# Minibinder variants against a TIGR02301 family protein

The target was a TIGR02301 family protein from Erythrobacteraceae.

Target sequence: MRMRATLAALALGAGLANVPAPALAQSAAFLPAEPQDFQCFTLMQQRRTQVANAPSLTAEQRVEILNNLTIISAFYAGRLSHYSSAEAGSQFRAAATLIGNSNRQQLDAFANTCANFYLSVMELLGNTSIQATNPQQRAPQTGAPQQGQR

Starting binder: MTYEPSPQFKAIEAELEAMIAADRAKAGGKFSEADKAATAKKVEEILARMKNSAERSILRIFMYFAVLN

Here is the predicted structure of the unmutated complex.
Amino acid sequence: MRMRATLAALALGAGLANVPAPALAQSAAFLPAEPQDFQCFTLMQQRRTQVANAPSLTAEQRVEILNNLTIISAFYAGRLSHYSSAEAGSQFRAAATLIGNSNRQQLDAFANTCANFYLSVMELLGNTSIQATNPQQRAPQTGAPQQGQR
Amino acid sequence: MTYEPSPQFKAIEAELEAMIAADRAKAGGKFSEADKAATAKKVEEILARMKNSAERSILRIFMYFAVLN
Repeated sequence: MRMRATLAALALGAGLANVPAPALAQSAAFLPAEPQDFQCFTLMQQRRTQVANAPSLTAEQRVEILNNLTIISAFYAGRLSHYSSAEAGSQFRAAATLIGNSNRQQLDAFANTCANFYLSVMELLGNTSIQATNPQQRAPQTGAPQQGQR
Repeated sequence: MTYEPSPQFKAIEAELEAMIAADRAKAGGKFSEADKAATAKKVEEILARMKNSAERSILRIFMYFAVLN
């Protein structure tokens, strides 16, 4: 499937307003630097293992946390799915080293970053999907686009 | 275009961090498995006030690891 050529023609706008072809394609959902995605996936997987073995959680608490960590892990796995095994392996080893050299406060802040980015994408896509499938909801909106694009 | 946590998320996060820190201080640095279980129950009681279920689920993860670690 050669959709890149089609996207490039669309993104270039055929010349006159050629400034924001990347901006058109990569608004709020553009991917951050790939090492961060490897780090987020690795940290979420380590936290799944920790929760699976945590004796202080009830079964209900354990299932709830594991489900959410699995969903976030799947989000990052999807972002990483185009890497070769060799490149992914190298990046995962680097991520594990960085995590192992980090203190608890650093890891908690980074895990927050990982989950907040996931939430940002889910909020953006959820709002866009609702608006695209119910044009009547858009008609009453006359103010600044709360979608904060650009 | 980044997600901005709601005012409720920020307020509940700060309340939870303060409560967990207080429970850890009360335990004198020995935060036992029984202490963790009791604190996790308090986390759930406070999270029950959150309206946004996606934010609640994310914050639950953060706070459980703050309790476990």

All structures and binding effects here were computed, and only experiments could confirm them.

## 1. S57K

Ser57, in the binder's third helix, grazed target Glu64 and Asn68. Swapping it for lysine left predicted binding about the same, so the starting design remained the running best. Lysine packed against Asn68, a gain perhaps offset as binder Ile61 and Phe62 lost contact with target Ile65 and Ala111, respectively.

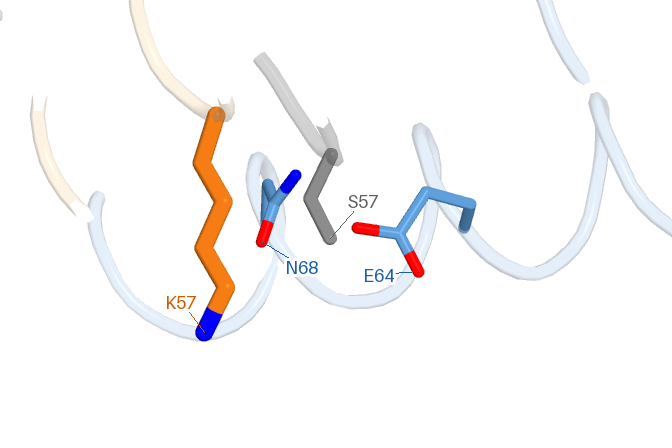
S57K, with the old side chain in gray, the new one in orange, and target Glu64 and Asn68 in blue. Dashes in these pictures mark polar contacts in a single prediction; only those that persist from model to model count as bonds in the text.

## 2. Y64H

Binder Tyr64, in helix 3, lay against target Leu57, Gln61 and Ile65 and hydrogen-bonded to Gln61. The calculation had no clear preference for histidine, and the swap was not kept. The smaller ring held the same packing partners without the hydrogen bond, while the binder shifted and lost some contacts elsewhere.

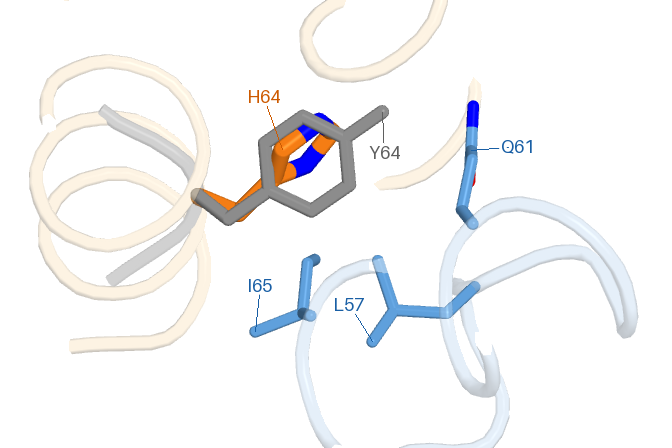
Y64H with target Leu57, Gln61 and Ile65.

## 3. N69L

The binder's terminal Asn69 hydrogen-bonded to target Gln50 and met Arg104 through packing and a backbone hydrogen bond. The leucine variant was less likely to bind, by the model. It could not be placed reliably, but a hydrocarbon side chain may suit these polar neighbors poorly.

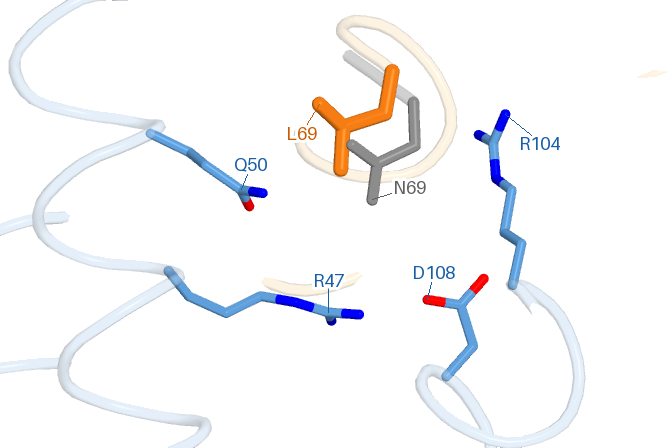
N69L among target Arg47, Gln50, Arg104 and Asp108.

## 4. L68S

Near the end of helix 3, binder Leu68 rested on target Ala54. With serine there, the design underperformed in silico. Its position on the target became uncertain, possibly because a short, polar side chain could not replace leucine's hydrophobic contact.

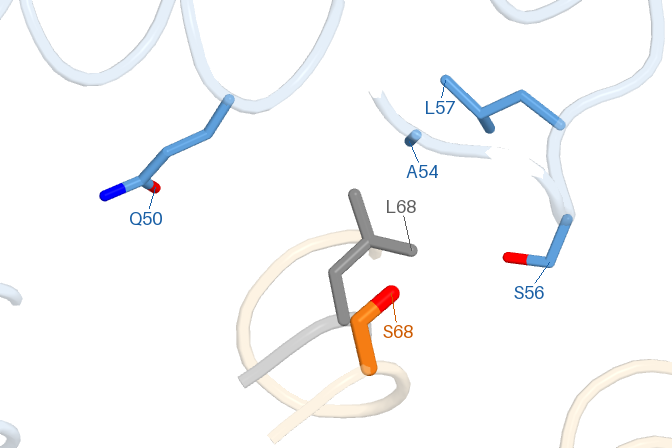
L68S beside target Gln50, Ala54, Ser56 and Leu57.

## 5. Y3F

Tyr3, in the binder's N-terminal loop, contacted target Leu119, Ser120 and Glu123, with a backbone hydrogen bond to Ser120. Phenylalanine made little difference to expected affinity and was not adopted. It kept the backbone bond and packed against target Asn116 and Leu119, suggesting that the hydroxyl was dispensable.

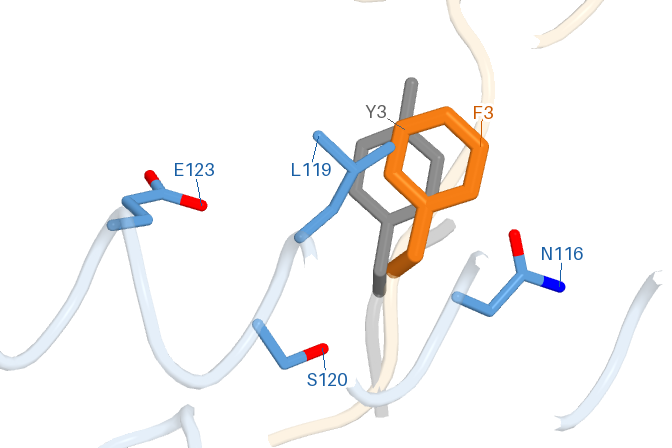
Y3F with target Asn116, Leu119, Ser120 and Glu123.

## 6. F65V

From helix 3, binder Phe65 reached target Arg47, Gln50, Val51 and Leu69. The valine variant roughly matched the running best in silico without replacing it. Only the Arg47 contact survived, so the ring's broader packing apparently added little.

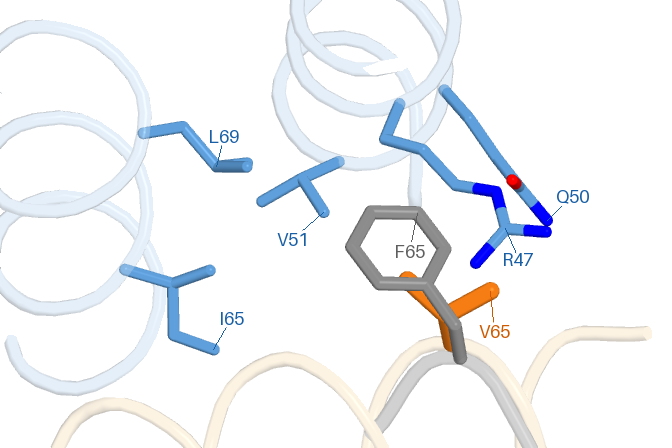
F65V among target Arg47, Gln50, Val51, Ile65 and Leu69.

## 7. E55M

Binder Glu55, early in helix 3, brushed target Leu119. Methionine was predicted to bind more weakly than the running best. The model found no dependable arrangement for this variant, and glutamate's marginal contact did not explain the loss.

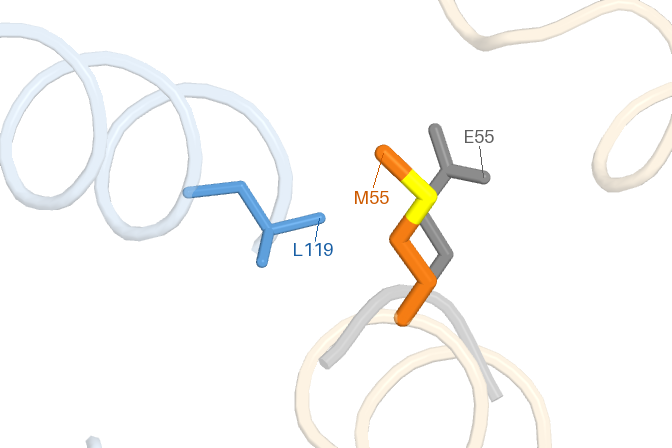
E55M beside target Leu119.

## 8. E13I

In the binder's first helix, Glu13 made only glancing contact with target Asn112. The swap to isoleucine was disfavored by the calculation. New contacts could not be assigned, though trading a charge for a β-branched hydrophobic group might have unsettled the helix.

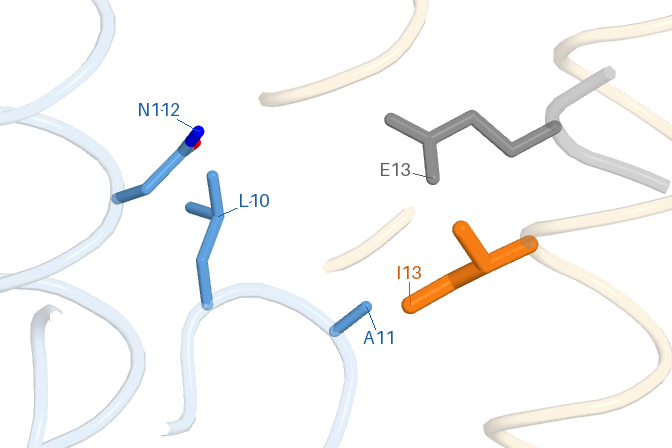
E13I with target Leu10, Ala11 and Asn112.

## 9. F9Y

Binder Phe9, also in helix 1, just reached target Asn116. By the model, the tyrosine variant was about as likely to bind, and the running best stood. Tyrosine made no lasting target contact, so its hydroxyl seemingly found no partner there.

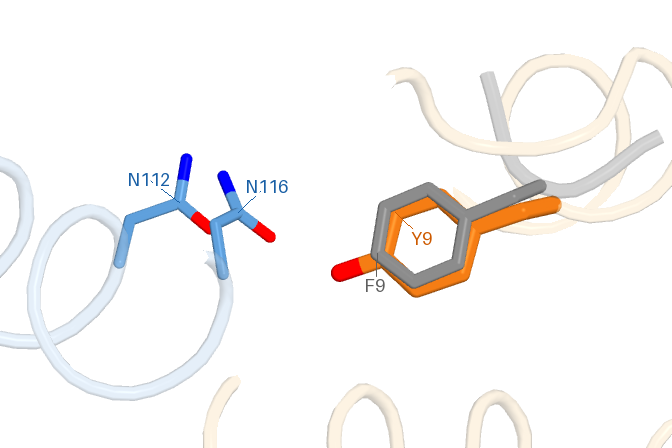
F9Y near target Asn112 and Asn116.

## 10. I61K

Midway along helix 3, binder Ile61 sat against target Ile65, Asn68 and Leu69. Lysine was expected to reduce affinity. No convincing complex emerged, plausibly because burying a charge against this largely hydrophobic patch is costly.

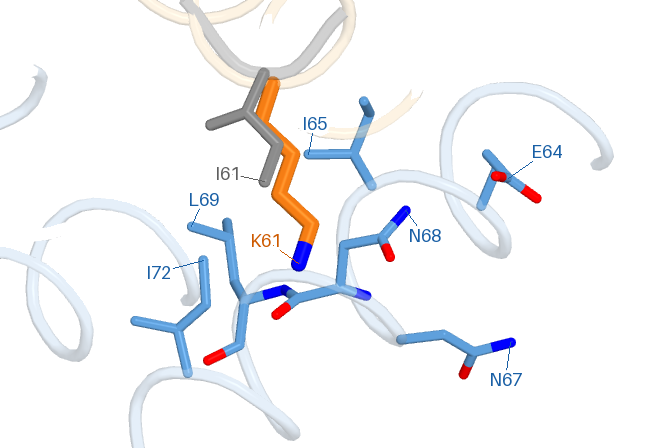
I61K laid onto the earlier design's pose, with target Ile65, Asn68, Leu69 and Ile72.

## 11. I61Y

This swap put tyrosine where binder Ile61 met target Ile65, Asn68 and Leu69. It underperformed the running best in silico, and its binding geometry was unresolved. Together with the lysine result, this suggested a site suited to a compact, nonpolar side chain.

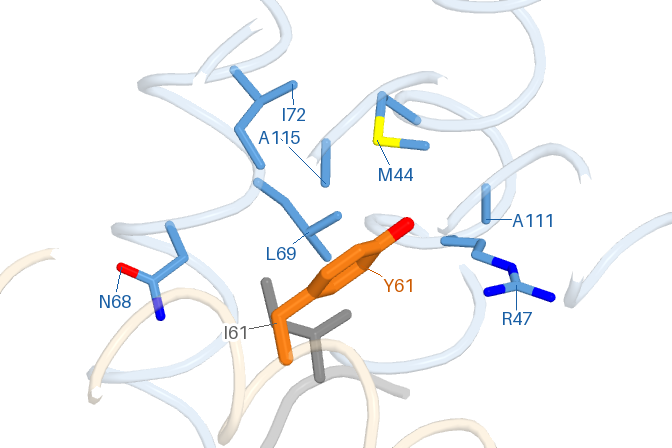
I61Y among target Asn68, Leu69, Ile72, Ala111 and Ala115.

## 12. N69D

Aspartate replaced binder Asn69, the partner of target Gln50 and Arg104. The calculation disfavored this variant and could not settle its placement. A negative charge might have been expected to suit Arg104, but the aspartate and leucine results both pointed toward a neutral, polar side chain.

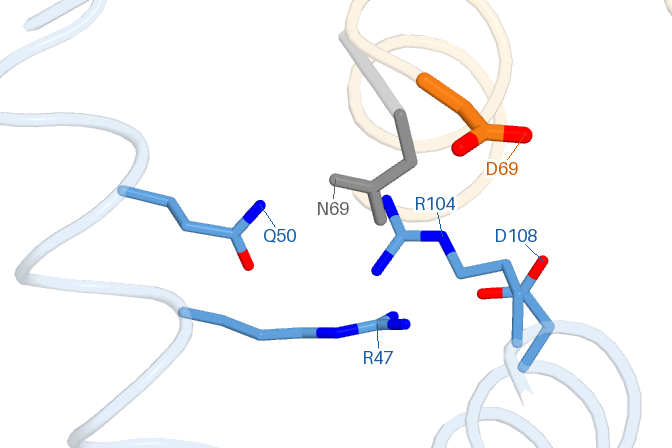
N69D with target Arg47, Gln50, Arg104 and Asp108.

## 13. S57Q

Binder Ser57, in light contact with target Glu64 and Asn68, became glutamine. This variant was predicted to bind more weakly, with no trustworthy view of its interface. Length alone was an unlikely cause, since lysine had been tolerated.

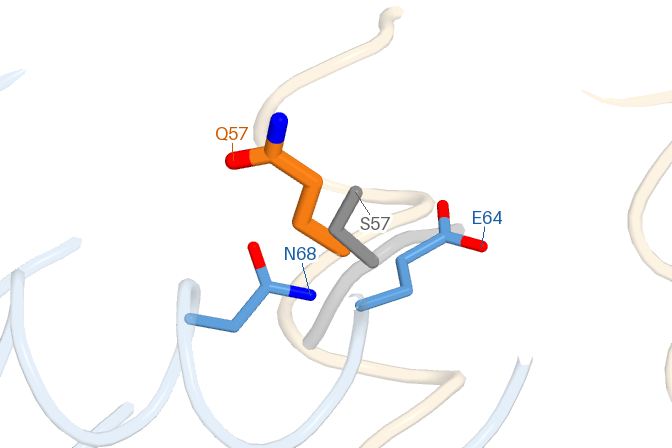
S57Q beside target Glu64 and Asn68.

## 14. F65M

Methionine replaced binder Phe65, whose ring touched target Arg47, Gln50, Val51 and Leu69. Computed affinity hardly moved, and the swap was set aside. Like valine, methionine kept only the Arg47 contact, again implying that the ring was optional. Elsewhere, binder Ser57 gained a hydrogen bond to target Asn68, while binder Glu33 and Tyr64 lost theirs to target Ser56 and Gln61.

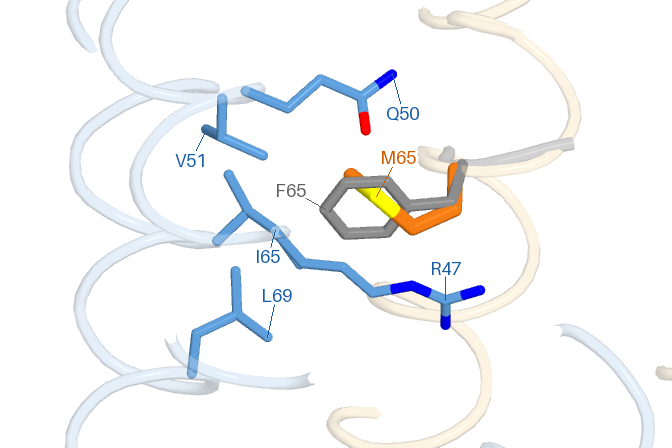
F65M among target Arg47, Gln50, Val51, Ile65 and Leu69.

## 15. S57T

Threonine added a methyl group to binder Ser57, which skimmed target Glu64 and Asn68. The model rated binding less likely and left the docking uncertain. Branching near the backbone may have strained the helix, though that would not account for glutamine's result.

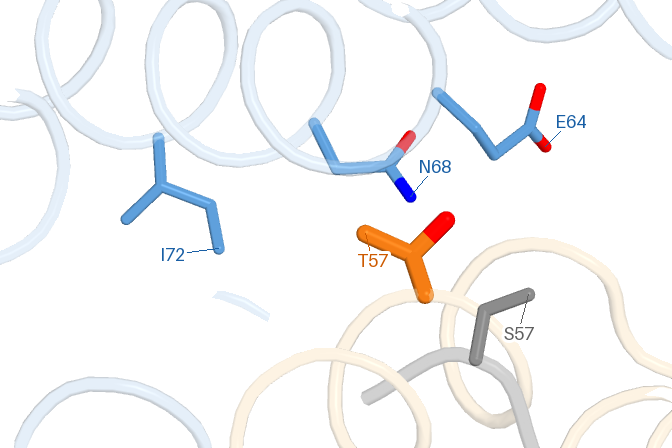
S57T with target Glu64, Asn68 and Ile72.

## 16. P5Y

Pro5, in the binder's N-terminal loop, had no consistent contact with the target. The tyrosine variant was predicted to bind far more tightly and became the running best.

Tyr5 hydrogen-bonded to target Asn112, and binder Tyr3 gained a backbone hydrogen bond to target Asn116. Binder Ala37 also met target Ser56, although binder Ile58 and Ile61 lost their respective contacts with target Tyr118 and Ile65. Tyrosine probably supplied the reach and hydrogen bonding to fasten the loop along the target helix. Removing proline's backbone constraint may also have helped.

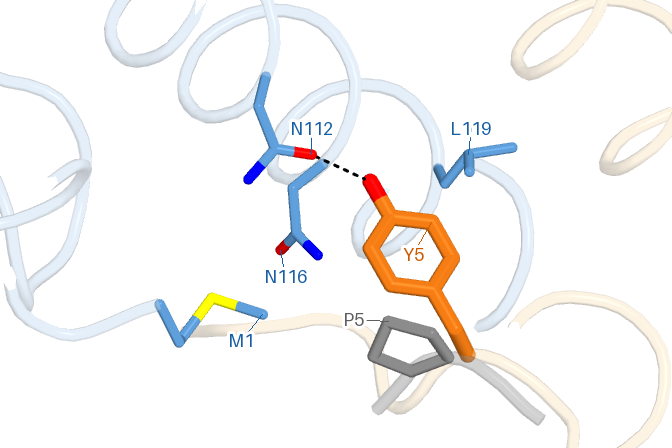
P5Y with target Asn112, Asn116 and Leu119.

## 17. Y64H

In the design carrying P5Y, binder Tyr64 packed against target Leu57, Gln61 and Ile65, with no hydrogen bond to Gln61. The histidine variant outperformed that design in silico and became the running best, carrying both swaps.

His64 kept the Leu57 and Ile65 contacts, while binder Glu44 took up packing against Gln61. Binder Met1 reached target Leu124, and binder Ile58 regained target Tyr118. In exchange, binder Leu68 left target Leu57, and binder Asn69 lost its hydrogen bond to target Gln50. The same swap had been neutral in the starting design. Here tyrosine had no hydrogen bond to forfeit, and the smaller ring may have let the binder seat better.

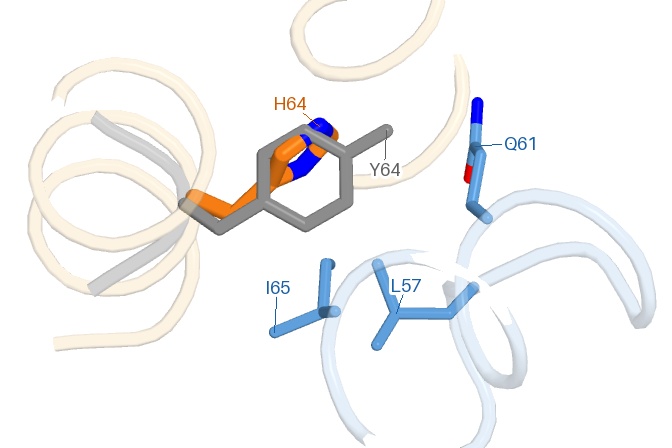
Y64H beside target Leu57, Gln61 and Ile65.

## 18. K41H

Binder Lys41, in helix 2, only grazed target Gln61. Histidine was neither favored nor disfavored by the calculation, so lysine stayed. The contact with Gln61 remained faint, consistent with a peripheral position.

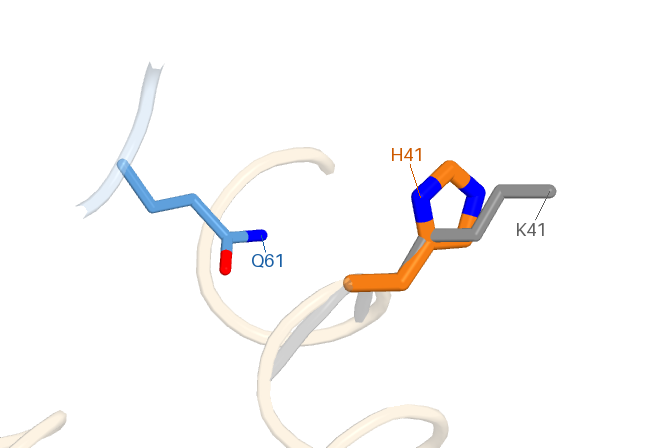
K41H near target Gln61, with the old binder laid onto the new pose.

## The best design and what the predictions favored

The best design combined P5Y and Y64H. It was predicted to bind far more tightly than the start, with a confidently modelled interface.

Final binder: MTYEYSPQFKAIEAELEAMIAADRAKAGGKFSEADKAATAKKVEEILARMKNSAERSILRIFMHFAVLN

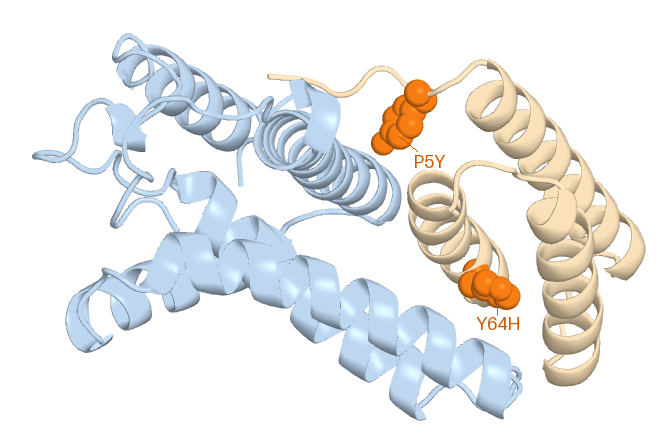
The final complex, with the target in pale blue, the binder in pale orange, and the side chains changed by P5Y and Y64H as orange spheres.

The predictions favored a hydrophobic face on binder helix 3, with Ile58 against target Ala115, Tyr118 and Leu119, Ile61 against target Asn68 and Leu69, Phe62 against target Ala111, Asn112 and Ala115, and Leu68 against target Ala54. Alongside, binder Arg60 formed a salt bridge with target Glu64, and binder Ser57 hydrogen-bonded to target Asn68.

They also favored an aromatic N-terminal loop lying along the target from Asn112 to Leu124. Tyrosine at binder position 5 gave the largest computed gain, and histidine at 64 helped only with it in place. In the starting binder, position 3 accepted phenylalanine, and position 65 accepted valine or methionine.

The calculations argued against charge or a bulky ring at binder position 61, serine at 68, and leucine or aspartate in place of the neutral amide at 69. They also disfavored glutamine or threonine at 57 and the hydrophobic swaps at binder Glu13 and Glu55, so light contact with the target did not mean a position was free to change.